# A nanobody against a Flavobacteriaceae phage tail protein

The surface our nanobody covers on this Flavobacteriaceae phage tail protein combines a helix with neighbouring strands. It offers exposed backbone for hydrogen bonding, hydrophobic side chains to rest against, and a scattering of charges.

Here is the target: MRIKIGTNEVYHETDATLNWQREFKEIASKDTTGVENTPGKSSWSLSSNAYARNAPGTENDLKAISDAGQSGVLVDVEFTDGVAGNVVFSGKAYIESFSVKSTNDETVTFDYSLKGNGVLMTGIAV

And here is the starting nanobody: QVQLQESGGGLVQAGGSLRLSCAASGNILIIALMGWYRQAPGKERELVASITRGGSTNYADSVKGRFTISRDNAKNTVYLQMNSLKPEDTAVYYCAAERLRIDLGGFRVRYEYAYWGQGTQVTVSS

The two are predicted to dock like this:
Amino acid sequence: MRIKIGTNEVYHETDATLNWQREFKEIASKDTTGVENTPGKSSWSLSSNAYARNAPGTENDLKAISDAGQSGVLVDVEFTDGVAGNVVFSGKAYIESFSVKSTNDETVTFDYSLKGNGVLMTGIAV
Amino acid sequence: QVQLQESGGGLVQAGGSLRLSCAASGNILIIALMGWYRQAPGKERELVASITRGGSTNYADSVKGRFTISRDNAKNTVYLQMNSLKPEDTAVYYCAAERLRIDLGGFRVRYEYAYWGQGTQVTVSS
Repeated sequence: MRIKIGTNEVYHETDATLNWQREFKEIASKDTTGVENTPGKSSWSLSSNAYARNAPGTENDLKAISDAGQSGVLVDVEFTDGVAGNVVFSGKAYIESFSVKSTNDETVTFDYSLKGNGVLMTGIAV
Repeated sequence: QVQLQESGGGLVQAGGSLRLSCAASGNILIIALMGWYRQAPGKERELVASITRGGSTNYADSVKGRFTISRDNAKNTVYLQMNSLKPEDTAVYYCAAERLRIDLGGFRVRYEYAYWGQGTQVTVSS
């Protein structure tokens, strides 16, 4: 997500939420007063809101998301705040859902969610 | 890894027709877009037609109404039907495949990386 203020430029802003979780399986224990567990599979998902109609490329982004989602493409995903030295998450995902809003003639926003497929990788932005 | 195999080129008289085929193999789940490019001697490679995995098409102005791109989902094969061929259509025709990338920090949804076939010669004589 990026905002530039103090010039004539306005960058597009996207809200996104990354979720990661792991399943655990409770194991039998004869002598403990607390629960013991063994780790299972992990999964991740990501949801995103995207931007106004007047922004360059917005209609192309919606078209690409719709085409990939409806055709079952496995997409490459990168999630970062765009700051060098900060954390980057990356992985592959299917498009799980999308929705489209129109709030007047010229403004279109859309949301989409990604269902992670395989590992979520952690790295450092360059 | 994606491999592309073109077929169907050859020599044809002006006004005639040819049908090119491009079969994709390997990691086909990542292919979001396939298409045809051509390169005539002394010219740069140019887009002729493309089709998304969802079936959405795009054509160069010079071929609209004469060429039709289509996709057989079961065979992972894209076809270019070339009708009303002209001498200026003479070129090496290359199949290409691209994947979809989503970069959530930069508001970027884009097709990227082309996997290329070896090319097939189309020659249109007067």

Every structure and binding effect we discuss is a model's prediction, presumably a sensible guess, and none is measured. Residues are numbered sequentially along each chain, without an antibody scheme.

At the start, the binder's CDR3 runs along a target strand, pairing backbones with target D76 and E78. CDR1 meets target V73 and L74, while CDR2 reaches the helix at K63, D67 and S71. Each step makes replacements in the best binder so far, which we call the reference.

## CDR1 and CDR3 along the target strand

We begin with I30M, I31F and I102H, and predicted affinity decreases sharply. Binder I30 and I31 only graze the target, whereas I102 nestles among target I65, V75 and Y112. Polar histidine plausibly suits that hydrophobic site poorly, but the variant has no reliable placement, and we cannot separate the replacements. The starting design remains the reference.

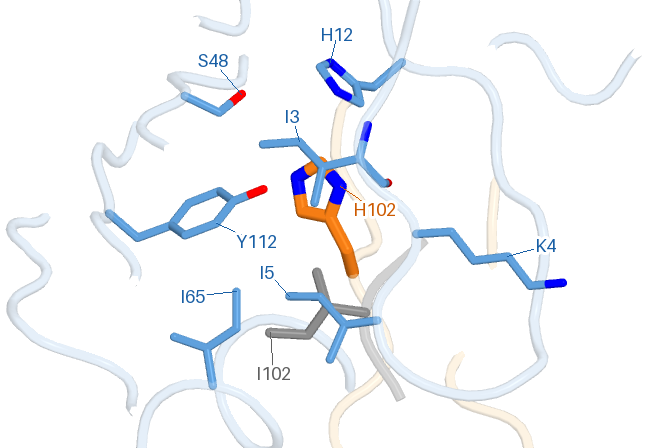
I102H near target I65 and Y112, with the old side chain gray, the new one orange and target residues blue. In every panel, a dashed line is a polar contact in that particular model; the text goes by what most predictions agree on, which may be fewer bonds.

Next come I30V, L104G and G105P. Predicted affinity increases, making this the reference. Binder V30 now rests against target L74. Position 104 gives up its packing against target L46, F79 and Y112, and P105 brushes target D81 and G82.

Why might losing a leucine be acceptable? The binder shifts: its G54 backbone bonds to target D67, I102 reaches target L114, and F107 reaches target A16. Flexible glycine beside rigid proline may favor a turn that allows this fit, though V30 could also contribute.

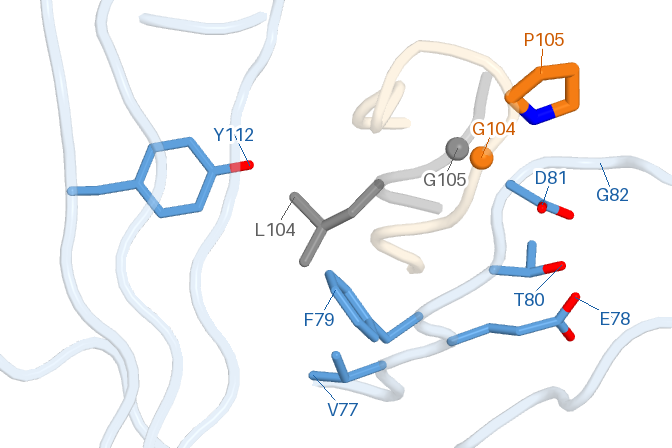
L104G and G105P beside the target stretch from V77 to G82.

With A32K and I102Y, predicted affinity decreases greatly. In the reference, binder A32 sits against target V73, and I102 fits among target I65, V75, Y112 and L114. Both replacements add bulk, and lysine adds charge. Crowding is a reasonable inference, although the variant's position is too uncertain to show it.

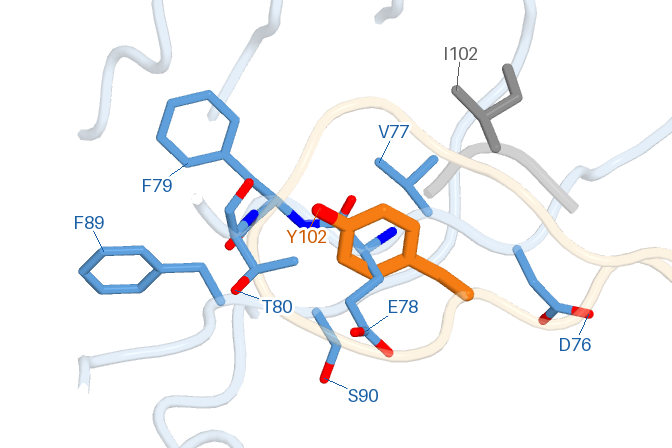
I102Y, overlaid on the reference pose, near target D76 through T80.

G104L with V109P brings a large decrease in predicted affinity. Binder G104 lightly touches target E78 and T80, while V109 leans on D61 and I65 of the target helix. No dependable pose emerges afterward. Since the starting design accommodates L104, proline's backbone restriction is suspect, but leucine may also fit badly now that P105 follows it.

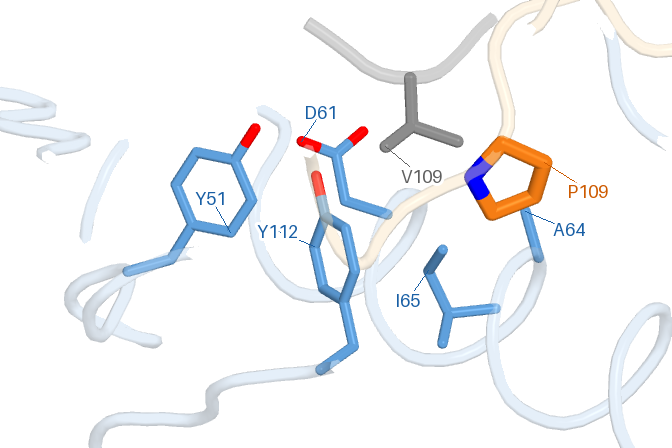
V109P, overlaid on the reference pose, beside target D61, A64 and I65.

In CDR1, the step is L29N with V30F, and predicted affinity decreases steeply. Both binder positions engage target L74, the first through backbone pairing and the second through packing. An aromatic ring or a newly polar neighbour might disturb that arrangement, but we have no trustworthy new contacts to inspect.

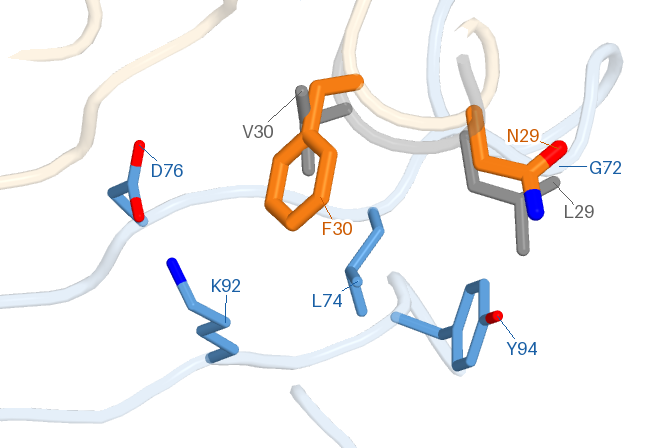
L29N and V30F near target G72, L74 and Y94.

## The tip and stem of CDR3

Now take D103M and F107L: predicted affinity increases, and both enter the reference. Methionine removes a negative charge beside target E78 and hardly contacts it, suggesting relief from repulsion. Binder F107 lies against target T14, A16, L46 and F79; the smaller leucine keeps A16 and L46, and its backbone hydrogen bond moves from target Y51 to Y112.

Meanwhile, binder R108 gains a salt bridge with target D61 and a hydrogen bond to the backbone of target G57. Either replacement, or both, could lie behind the gain.

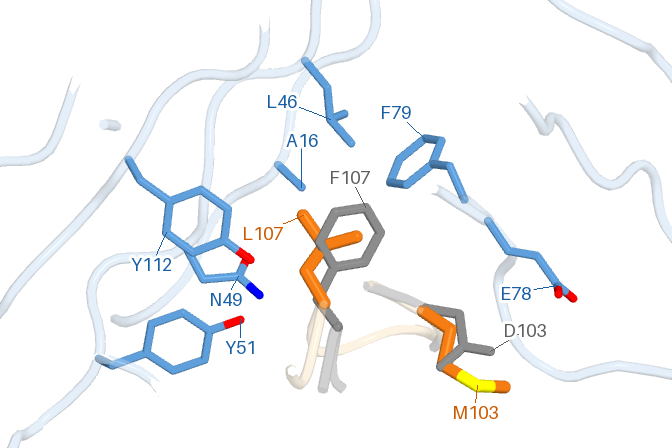
D103M and F107L with target A16, L46, Y51, E78 and Y112.

After L100P and G106I, predicted affinity decreases markedly. Binder L100 covers target V75 and pairs backbones with D76, while binder G106 has no stable partner. Proline lacks the amide hydrogen used in strand pairing, and isoleucine could restrict the turn. Both explanations remain tentative because the variant cannot be placed confidently.

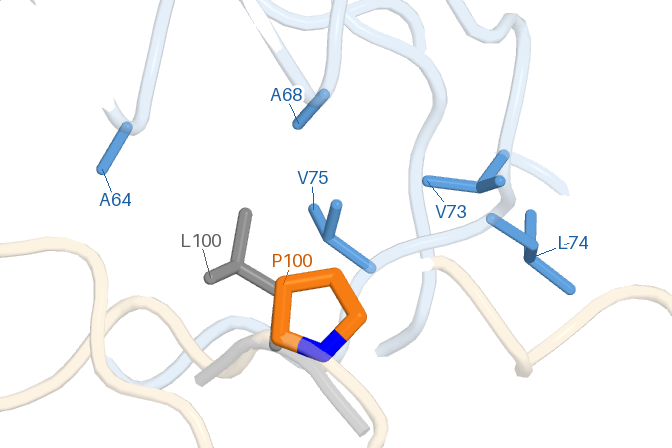
L100P near target A64, A68 and V75.

The pair G55D and L100K produces a large decrease in predicted affinity. Binder G55 skims target D67, so aspartate could bring like charges together. Lysine puts a charge where leucine meets hydrophobic target V75. Either might be costly, and the model offers no convincing pose to distinguish them.

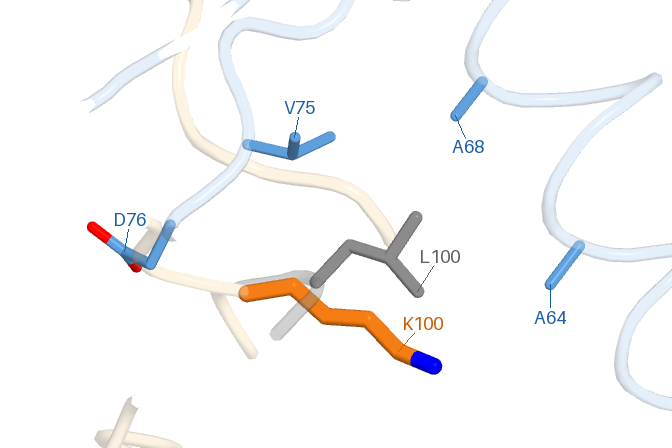
L100K, overlaid on the reference pose, near target A68, V75 and D76.

## CDR2 at the helix, and the CDR3 turn

With S56N and Y113P, predicted affinity increases, and we carry both forward. Binder S56 hydrogen-bonds to target K63; the longer asparagine lies against K63 and bonds to target D67 instead. Its amide seems well suited to this polar helix face. Binder position 113 makes no lasting target contact before or after, though proline could help indirectly by shaping CDR3.

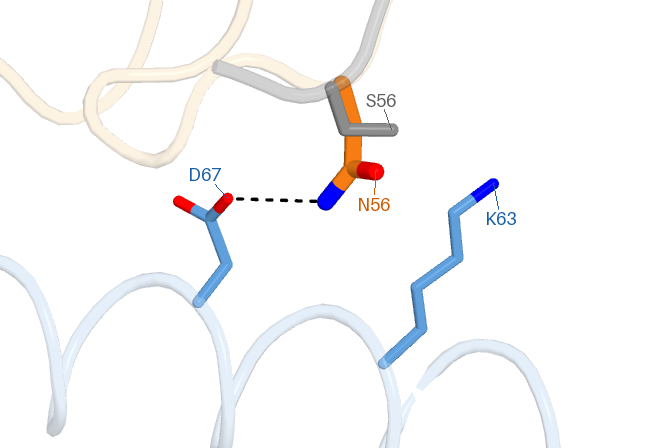
S56N beside target K63 and D67.

The next step combines G55I, G106V and R110K, and predicted affinity decreases. Binder I55 still only grazes target D67, and position 110 remains without a steady partner. V106 exchanges glycine's backbone bond to target Y51 for packing against target M1 and I3.

Elsewhere, binder R53 loses its bond to target S71, R101 its salt bridge with target E78, and L107 its contact with target L46. The new packing apparently fails to repay these losses, so the reference stands.

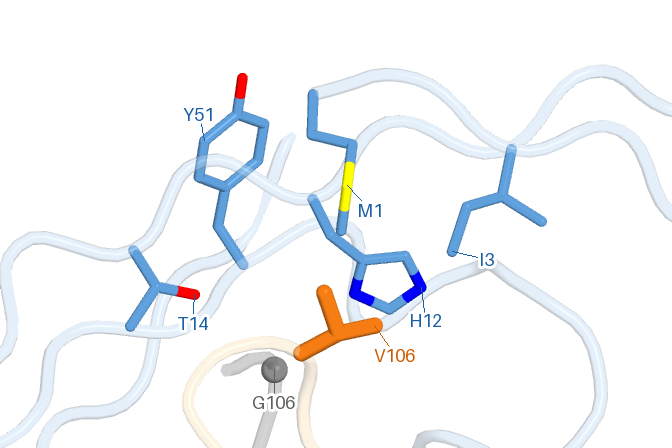
G106V among target M1, I3 and Y51.

G106D and L107F leave predicted affinity essentially unchanged, and we keep the reference. The backbone bond at binder 106 switches from target Y51 to T14. In the reference, L107 contacts target A16, L46, S48 and F79, with backbone bonds to Y51 and Y112. Phenylalanine retains A16, F79 and Y51 and adds T14. Binder R108 and V109 also gain contacts around target D61 and A64, so gains and losses may cancel.

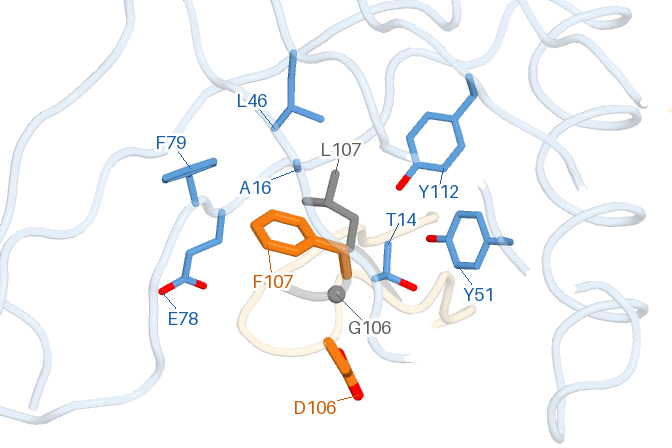
G106D and L107F with target T14, A16, Y51 and F79.

## The hydrophobic patches and their polar rim

For T52H, G106L and L107K together, the decrease in predicted affinity is large. Binder T52 hydrogen-bonds to target D67, G106 bonds to target Y51, and L107 occupies the patch around target L46 and F79. Added bulk at the first two positions or charge at the third could disrupt these contacts, but the resulting arrangement is uncertain.

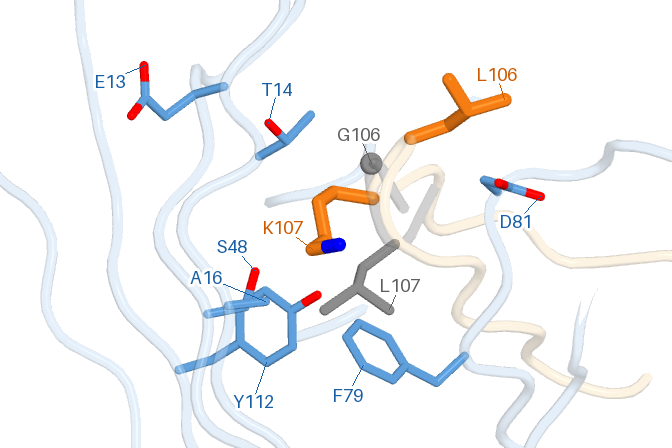
G106L and L107K near target T14, A16, F79 and Y112.

When R53T accompanies L107K, predicted affinity decreases sharply. Threonine lacks the reach with which binder R53 touches target V73 and bonds to the backbone of target S71. Again there is no reliable pose. Lysine's recurrence suggests that the patch around binder 107 dislikes charge, although that replacement never appears alone.

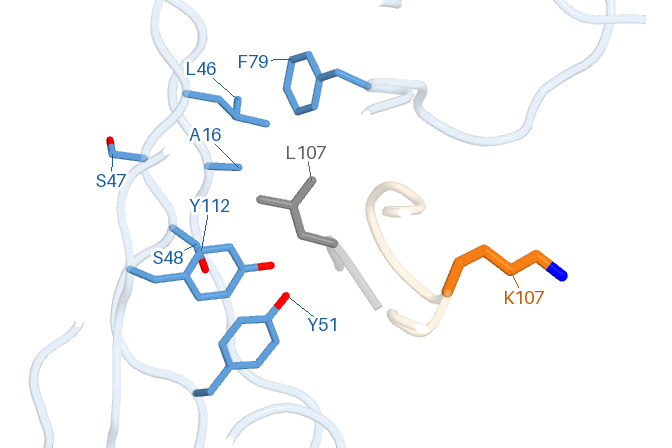
L107K, overlaid on the reference pose, among target A16, L46, S48 and F79.

Consider L100H with I102N: predicted affinity decreases greatly. Both original binder side chains press against target V75, and I102 also reaches target L114. Polar replacements probably weaken this hydrophobic support for the strand pairing, though the model cannot settle where the variant sits.

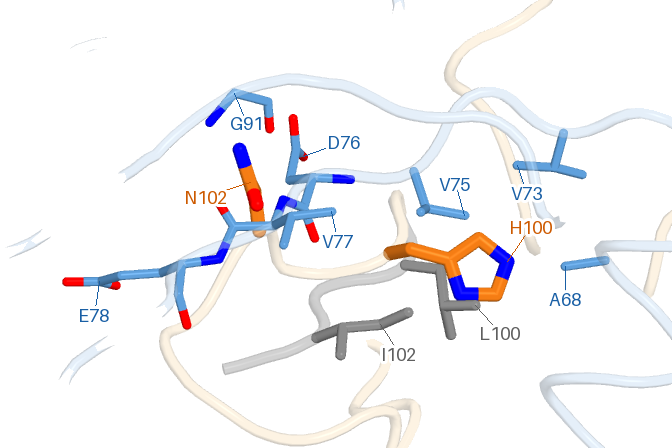
L100H and I102N, overlaid on the reference pose, near target V75, D76 and E78.

Combining I31E, R99N and L107T decreases predicted affinity steeply. Binder I31 just brushes target V73. R99 forms a salt bridge with target D76 while lying near positive K92, so asparagine would remove both an attraction and a repulsion. Threonine offers the patch around target F79 less hydrophobic surface than leucine. Without a credible pose, we cannot apportion the loss.

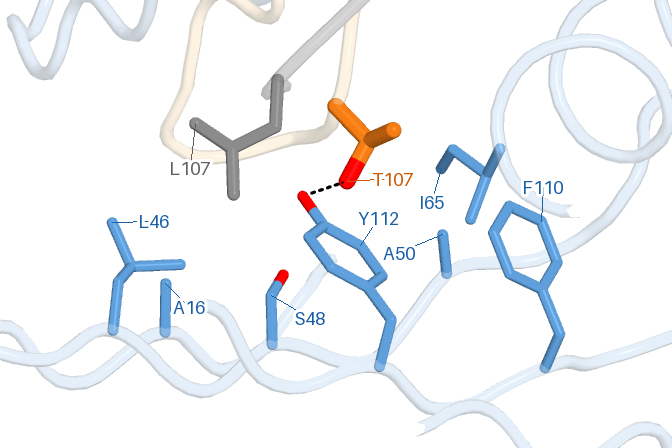
L107T near target A16, L46, S48 and Y112.

With N56K and P105R, we see a large decrease in predicted affinity. Binder K56 loses asparagine's hydrogen bond to target D67 and its packing against K63, whose positive charge may repel it. R105 leaves proline's resting place on target D81 and merely skims T14 and T80. Binder R108 also loses its bonds to target G57 and D61. Nearby acidic residues evidently do not guarantee a salt bridge.

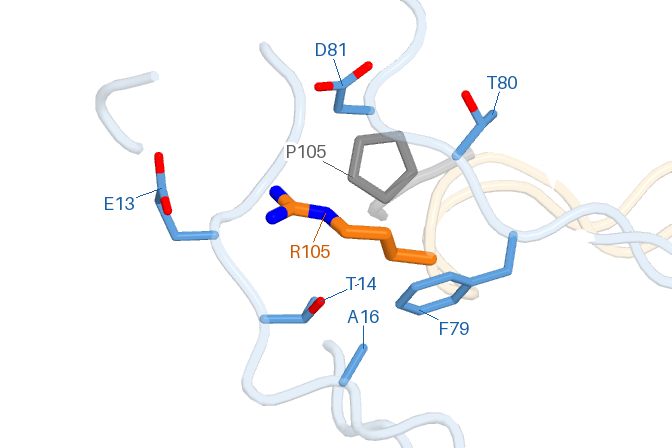
P105R near target T14, T80 and D81.

## What this target wants from a binder

The best design comes from the S56N and Y113P step, and also carries I30V, D103M, L104G, G105P and F107L. Its predicted affinity is far higher than the starting design's, and its interface is modelled with moderate confidence.

Here is its sequence: QVQLQESGGGLVQAGGSLRLSCAASGNILVIALMGWYRQAPGKERELVASITRGGNTNYADSVKGRFTISRDNAKNTVYLQMNSLKPEDTAVYYCAAERLRIMGPGLRVRYEPAYWGQGTQVTVSS

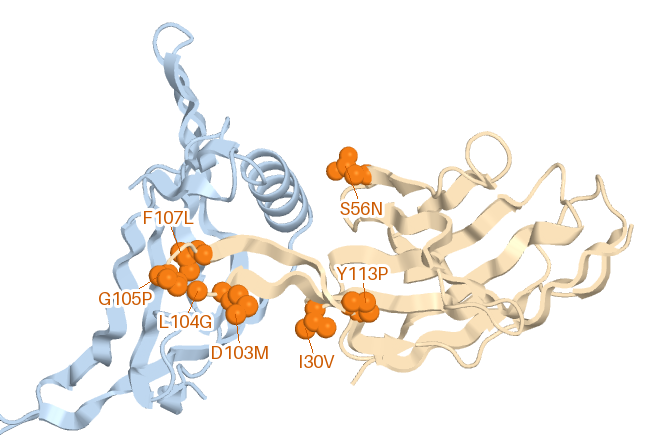
The whole complex, with the target pale blue, the binder pale orange and side chains that differ from the start as orange spheres.

The predictions favor a CDR3 that pairs backbones with target D76 and E78, supported by aliphatic side chains at binder 100 and 102. They favor a glycine-proline-glycine turn at 104 to 106, followed by hydrophobic leucine or phenylalanine at 107. Binder arginines 99, 101 and 108 complement target D76, E78 and D61, with a neutral residue at binder 103. Around this core, the favored binder has compact hydrophobic residues at 30, 32 and 109, arginine at 53, and neutral hydrogen-bonding side chains at 52 and 56 facing target D67.

Because the replacements come in groups, these individual preferences remain inferences. With that caution, the predictions argue against polar or charged residues at binder 100, 102 and 107, proline at 100 or 109, and bulky additions where CDR1 and CDR2 already sit close to the target.